The target is an SH3 domain-containing protein from Streptomyces.

Target sequence: MPRNRTRLAAAGLALVGAATMTGVAAGTAHAGASGFYVSLQPNSNVRTGPFVVARLLTNTGPTVDRFYMDGVCYLEGDRVTAGGYTTDIWYRGTVFDSASPATYRTAWVWGGNVNIGKDPSDSVDQC

Starting nanobody, numbered sequentially along its chain: QVQLQESGGGLVQPGGSLRLSCAASGSIGSVFLMGWYRQTPGNQRELVATILSDGKINYADSLKGRFTISRENAENTVYLQMNSLKPEDTAIYYCKYLARTSRGYLDDYWGQGTQVTVSS

Folding the sequences together gives this model.
Amino acid sequence: MPRNRTRLAAAGLALVGAATMTGVAAGTAHAGASGFYVSLQPNSNVRTGPFVVARLLTNTGPTVDRFYMDGVCYLEGDRVTAGGYTTDIWYRGTVFDSASPATYRTAWVWGGNVNIGKDPSDSVDQC
Amino acid sequence: QVQLQESGGGLVQPGGSLRLSCAASGSIGSVFLMGWYRQTPGNQRELVATILSDGKINYADSLKGRFTISRENAENTVYLQMNSLKPEDTAIYYCKYLARTSRGYLDDYWGQGTQVTVSS
Repeated sequence: MPRNRTRLAAAGLALVGAATMTGVAAGTAHAGASGFYVSLQPNSNVRTGPFVVARLLTNTGPTVDRFYMDGVCYLEGDRVTAGGYTTDIWYRGTVFDSASPATYRTAWVWGGNVNIGKDPSDSVDQC
Repeated sequence: QVQLQESGGGLVQPGGSLRLSCAASGSIGSVFLMGWYRQTPGNQRELVATILSDGKINYADSLKGRFTISRENAENTVYLQMNSLKPEDTAIYYCKYLARTSRGYLDDYWGQGTQVTVSS
């Protein structure tokens, strides 16, 4: 399935430079790494580490937009190809199920199953 | 310490209604999810309803149409309106907030629970 884009870099603002400006123009500022909050793809494994043999904490099951991730950092882990997409980026964070009491406070999800714009995300730093 | 306090539980006849509320006391960080769960003896807590910070709502399939979750926009208060109550709705109802801790991580906060008993 195509990935949801939750954040994109804004196009730069070009200033026309023929006049002196006495007002303050806010430039584009890079947001520091602040984490992300997005849904996970269905049928996605949630694991204890950034590799395919890491212990399985849960699977997100068939329901779209049920599991969510508050992502805090990434690492390069196992390189995986699924659904025509390949990455070695894995995210760590809190994963929760919006439809049960389950919360996984330290969890890893392969980047292809995180509904974020690109891997690695600009919203987090490397762990 | 953050504490969640449920209210509105009690004894009600079949077909009746109750409105549960839950409010946080103490300093709580950004709230990502508020929800209601219920538990009968010997069973795990099960979903009743959740409302996410973006307003998305989820209900247990069996409860759609009878229960309505809502929140106060200006306060961290969540409600559950329960209509057409049946004996099988008898349970302890817990509220849960998913919110940032003082250390910046997202984690659960649970209330103490409020008993709902549906019996003639």

All structures here, and all verdicts on whether a mutation helps, harms or preserves binding, are computed rather than measured.

Problem: In the binder's CDR3, D108 forms a salt bridge with target R105 and both packs against and hydrogen-bonds to target T103. How does D108->G compare with the starting design?

Solution: It ranks worse, and the starting design remains the running best. No reliable binding pose emerges. Glycine removes the charged side chain and loosens the backbone, and either effect could explain the decline.

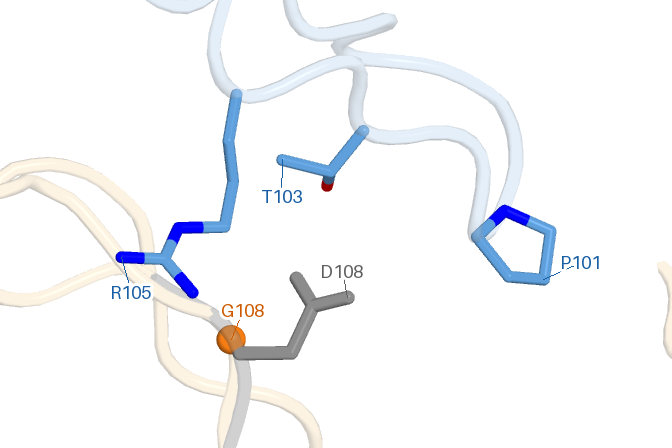
Binder D108->G, with the old side chain in gray, the new residue in orange and target P101, T103 and R105 in blue. Only one of the repeated predictions is pictured each time, with dashes for its possible hydrogen bonds; some don't hold up in repeat predictions, and the text doesn't count them.

Problem: Binder K96, in CDR3, only grazes target S100, P101 and T103. What does K96->P do?

Solution: The mutation is computed to be unfavorable and is dropped. The complex cannot be modelled with confidence. Since lysine made so little contact, the cost may come from proline itself, which restricts the backbone and lacks an amide hydrogen.

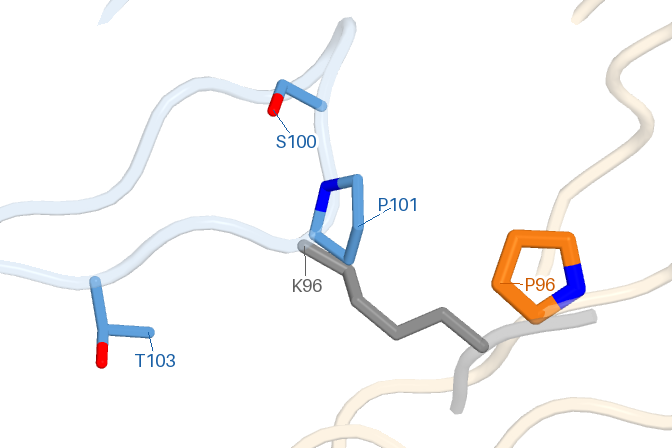
Binder K96->P beside target S100, P101 and T103.

Problem: D108->T puts a small polar residue in place of the binder aspartate that contacts target T103 and R105. How does this candidate rank?

Solution: It ranks far worse than the starting design, which is kept. Its placement on the target is uncertain. Threonine can form hydrogen bonds but, like glycine, offers R105 no negative charge, which may be what matters.

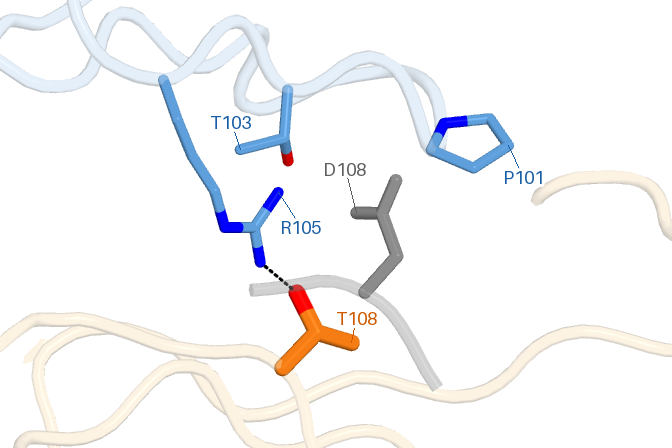
Binder D108->T near target P101, T103 and R105.

Problem: Binder L98, in CDR3, rests against target F96. What follows from L98->I?

Solution: The candidate ranks better and becomes the running best. I98 still packs against target F96, while binder D108 loses its hydrogen bond to target T103. These contacts do not explain the gain, though isoleucine's branching near the backbone may suit the local conformation.

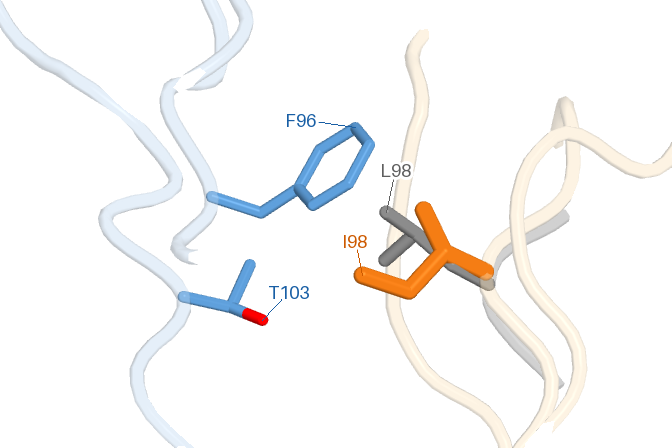
Binder L98->I with target F96 and T103.

Problem: Binder D107, also in CDR3, makes its own salt bridge with target R105. How does D107->P fare?

Solution: It is expected to be a much weaker binder than the running best and is discarded. No dependable pose is found. Proline removes the charge and constrains the loop, and both may contribute.

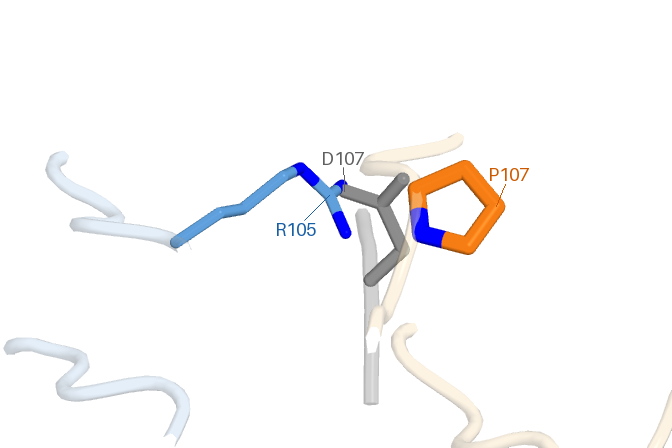
Binder D107->P beside target R105.

Problem: In the running best, binder D108 retains its salt bridge with target R105. What is the effect of D108->N, which swaps the acid for an amide?

Solution: The candidate is far inferior by the score and is set aside. Its contacts cannot be assigned reliably. Asparagine has nearly the shape of aspartate, so this result, with those for glycine and threonine, suggests that the negative charge is important.

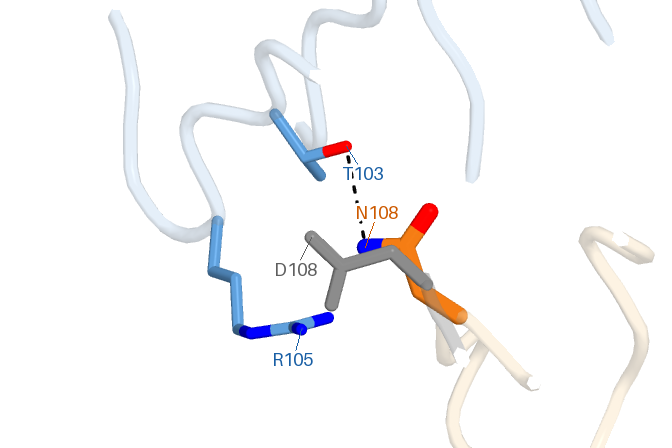
Binder D108->N with target T103 and R105.

Problem: In CDR2, binder T50 hydrogen-bonds to the backbone of target S98. How does T50->Y compare with the running best?

Solution: It ranks far worse, so T50 stays. The prediction settles on no trustworthy pose. Tyrosine also has a hydroxyl, but carries it at the end of a large ring that probably cannot fit so close to the target backbone.

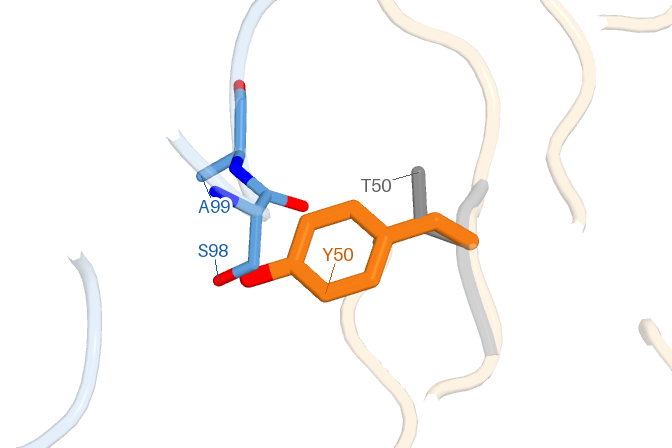
Binder T50->Y, laid onto the earlier design's pose, near target S98 and A99.

Problem: In CDR3, binder L106 packs against target D70, T94 and F96, and binder D107 pairs with target R105. What happens with L106->Y and D107->E together?

Solution: The pair is computed to be strongly unfavorable, and neither mutation is kept. The bound arrangement is uncertain. Tyrosine may crowd the leucine's site, or the longer glutamate may misplace its charge, but this candidate cannot separate the two.

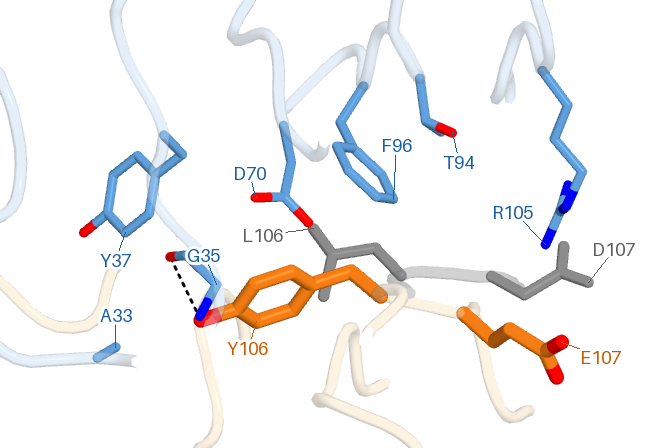
Binder L106->Y and D107->E among target residues including D70, T94, F96 and R105.

Problem: In the running best, binder K96 hydrogen-bonds to target T103 and to the backbone of target P101. Where does K96->V rank?

Solution: It ranks far worse and is not carried forward. No convincing complex is predicted. Valine's side chain cannot make those hydrogen bonds and, like proline's, may be too short to offer useful contact in their place.

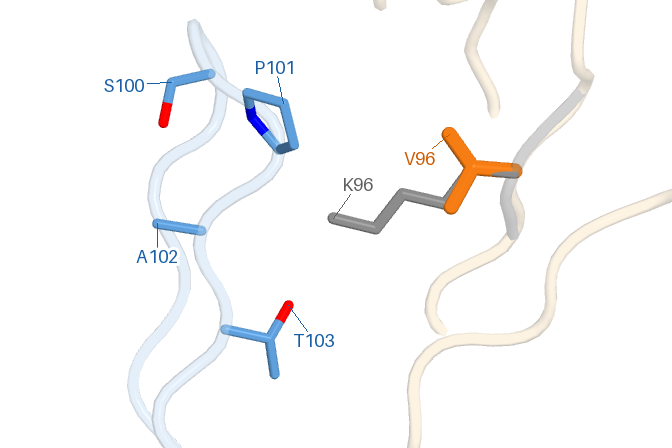
Binder K96->V, laid onto the earlier design's pose, with target S100, P101, A102 and T103.

Problem: Binder I98 and L106 both lie against target F96, and L106 also meets target D70 and T94. What comes of combining I98->Q with L106->V?

Solution: A much weaker binder is expected, and the running best stands. There is no reliable pose to inspect. Glutamine adds polarity beside an aromatic ring and valine shortens the reach of position 106, so either could spoil the nonpolar packing.

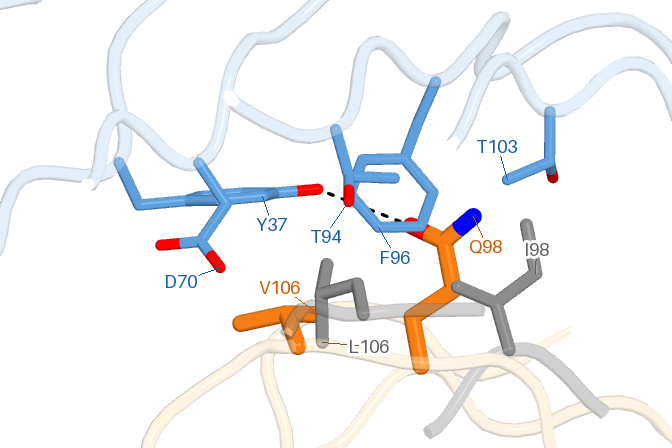
Binder I98->Q and L106->V with target Y37, D70, T94, F96 and T103.

Problem: D107->L replaces a binder aspartate that pairs with target R105 by a nonpolar residue of similar shape. How does it fare?

Solution: By the score it is far inferior to the running best, so D107 remains. The candidate cannot be placed confidently on the target. Leucine lacks proline's backbone constraint yet also does badly, which points to the lost salt bridge as a shared cause.

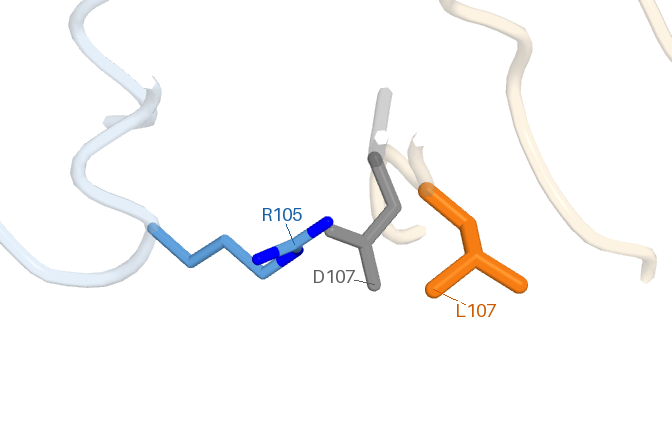
Binder D107->L beside target R105.

Problem: Binder F32, in CDR1, packs against target Y37, while binder K96 hydrogen-bonds to target T103 and the backbone of target P101. What is the result of F32->I with K96->R?

Solution: This candidate is superior by the score, and both mutations join L98->I in the running best. The pose shifts. I32 still meets target Y37, and R96 hydrogen-bonds to the backbone of target D97 and S100.

In the framework, binder Y37 trades its contacts with target S100 for a hydrogen bond to the backbone of target S98 and packing against target A99. Binder L52 gains contact with target Y37, and binder L33 loses contact with target F96. Arginine's reach into the target loop may help, but neither mutation can be credited alone.

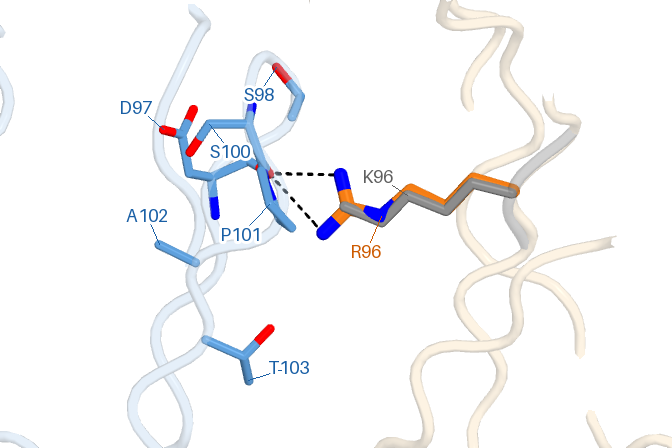
Binder K96->R, with the old binder laid onto the new pose, near target D97, S98, S100, P101 and T103.

Problem: Binder I98 touches target F96. Binder L106 packs against target D70, T94 and F96 and makes a backbone hydrogen bond to target R105. How do I98->L and L106->F perform together?

Solution: The candidate ranks far worse than the running best and is dropped. Both positions keep their contacts, and F106 adds target T103. Binder L33 regains target F96, binder Y37 packs against target S100 instead of A99, and binder R96 loses its hydrogen bond to the backbone of target D97.

These changes do not readily explain so large a fall. Undoing the earlier favorable mutation at 98 may contribute, as may the added bulk at 106.

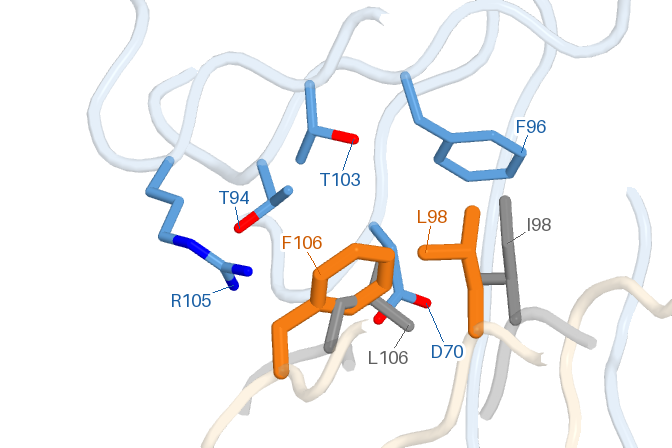
Binder I98->L and L106->F with target D70, T94, F96, T103 and R105.

Problem: Binder N58, in CDR2, hydrogen-bonds to target S98 in the starting design but only brushes target D65 in the running best. What does N58->L do?

Solution: The candidate is expected to be a stronger binder and becomes the running best. L58 packs against target R66, and binder D54 gains a backbone hydrogen bond to target Y37. A plausible reason is that an underused polar group gives way to a side chain that can pack without a hydrogen-bond partner.

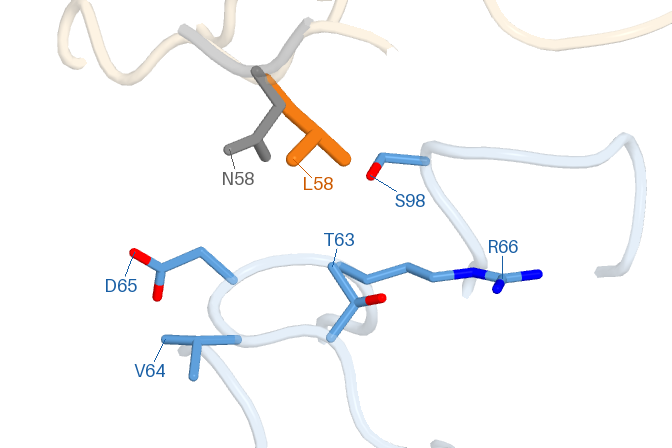
Binder N58->L, with the old binder laid onto the new pose, near target D65, R66 and S98.

Problem: Binder R96 hydrogen-bonds to the backbone of target D97 and S100 and lies against target P101. How does R96->F compare with the running best?

Solution: The mutation is computed to be favorable and is kept. Binder F96 gives up arginine's hydrogen bonds but stays against target P101. Binder Y37 now packs there too and moves its hydrogen bond from the backbone of target S98 to that of S100. Binder T50 regains its bond to the target S98 backbone, while binder L58 leaves target R66. Aromatic rings often pack well against proline, which may outweigh the lost polar contacts.

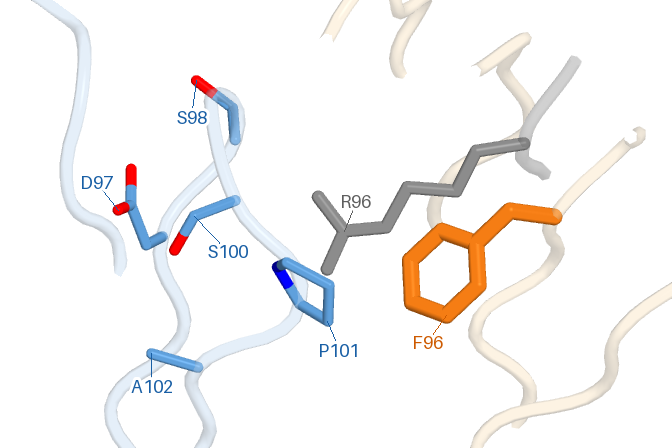
Binder R96->F with target D97, S98, S100, P101 and A102.

The best design overall carries F32->I, N58->L, K96->F (by way of arginine) and L98->I. It ranks far better than the starting design, and its interface is predicted with confidence.

Final sequence: QVQLQESGGGLVQPGGSLRLSCAASGSIGSVILMGWYRQTPGNQRELVATILSDGKILYADSLKGRFTISRENAENTVYLQMNSLKPEDTAIYYCFYIARTSRGYLDDYWGQGTQVTVSS

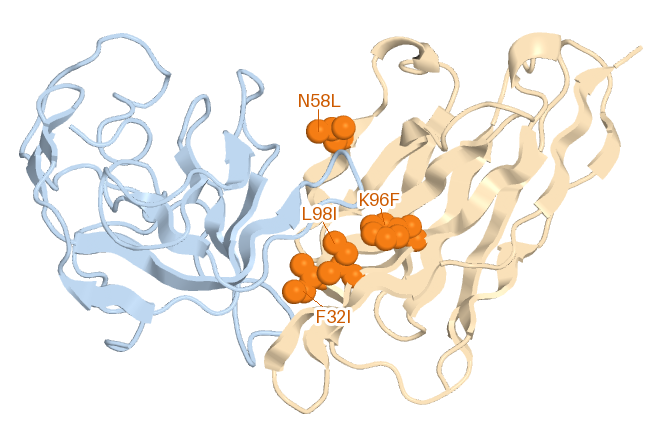
The whole final complex, with the target in pale blue, the binder in pale orange and the side chains that differ from the start as orange spheres.

The predictions favor a binder that covers the target's aromatic residues Y37, Y68 and F96 with medium-sized nonpolar side chains, here binder I32, L33, L52, I98 and L106. Isoleucine is preferred to leucine at 98. Leucine is the safest choice at 106, although its replacements appear only alongside other mutations.

Along the target loop from S98 to P101, the favored binder hydrogen-bonds to the backbone through its T50 and Y37, sets L47 and L58 against target A99, and gathers its aromatic Y37, F96 and W110 around target P101. Polar contacts complete the interface: binder S53 and D54 hydrogen-bond to target Y37, and binder K56, R100 and D107 form salt bridges with target D65, D70 and R105, respectively.

The predictions also favor keeping aspartate at both binder positions 107 and 108, even though D108 is not among the main contacts in the final model. They argue against neutral residues at those two positions, proline or valine at binder position 96, and a bulky tyrosine at binder position 50.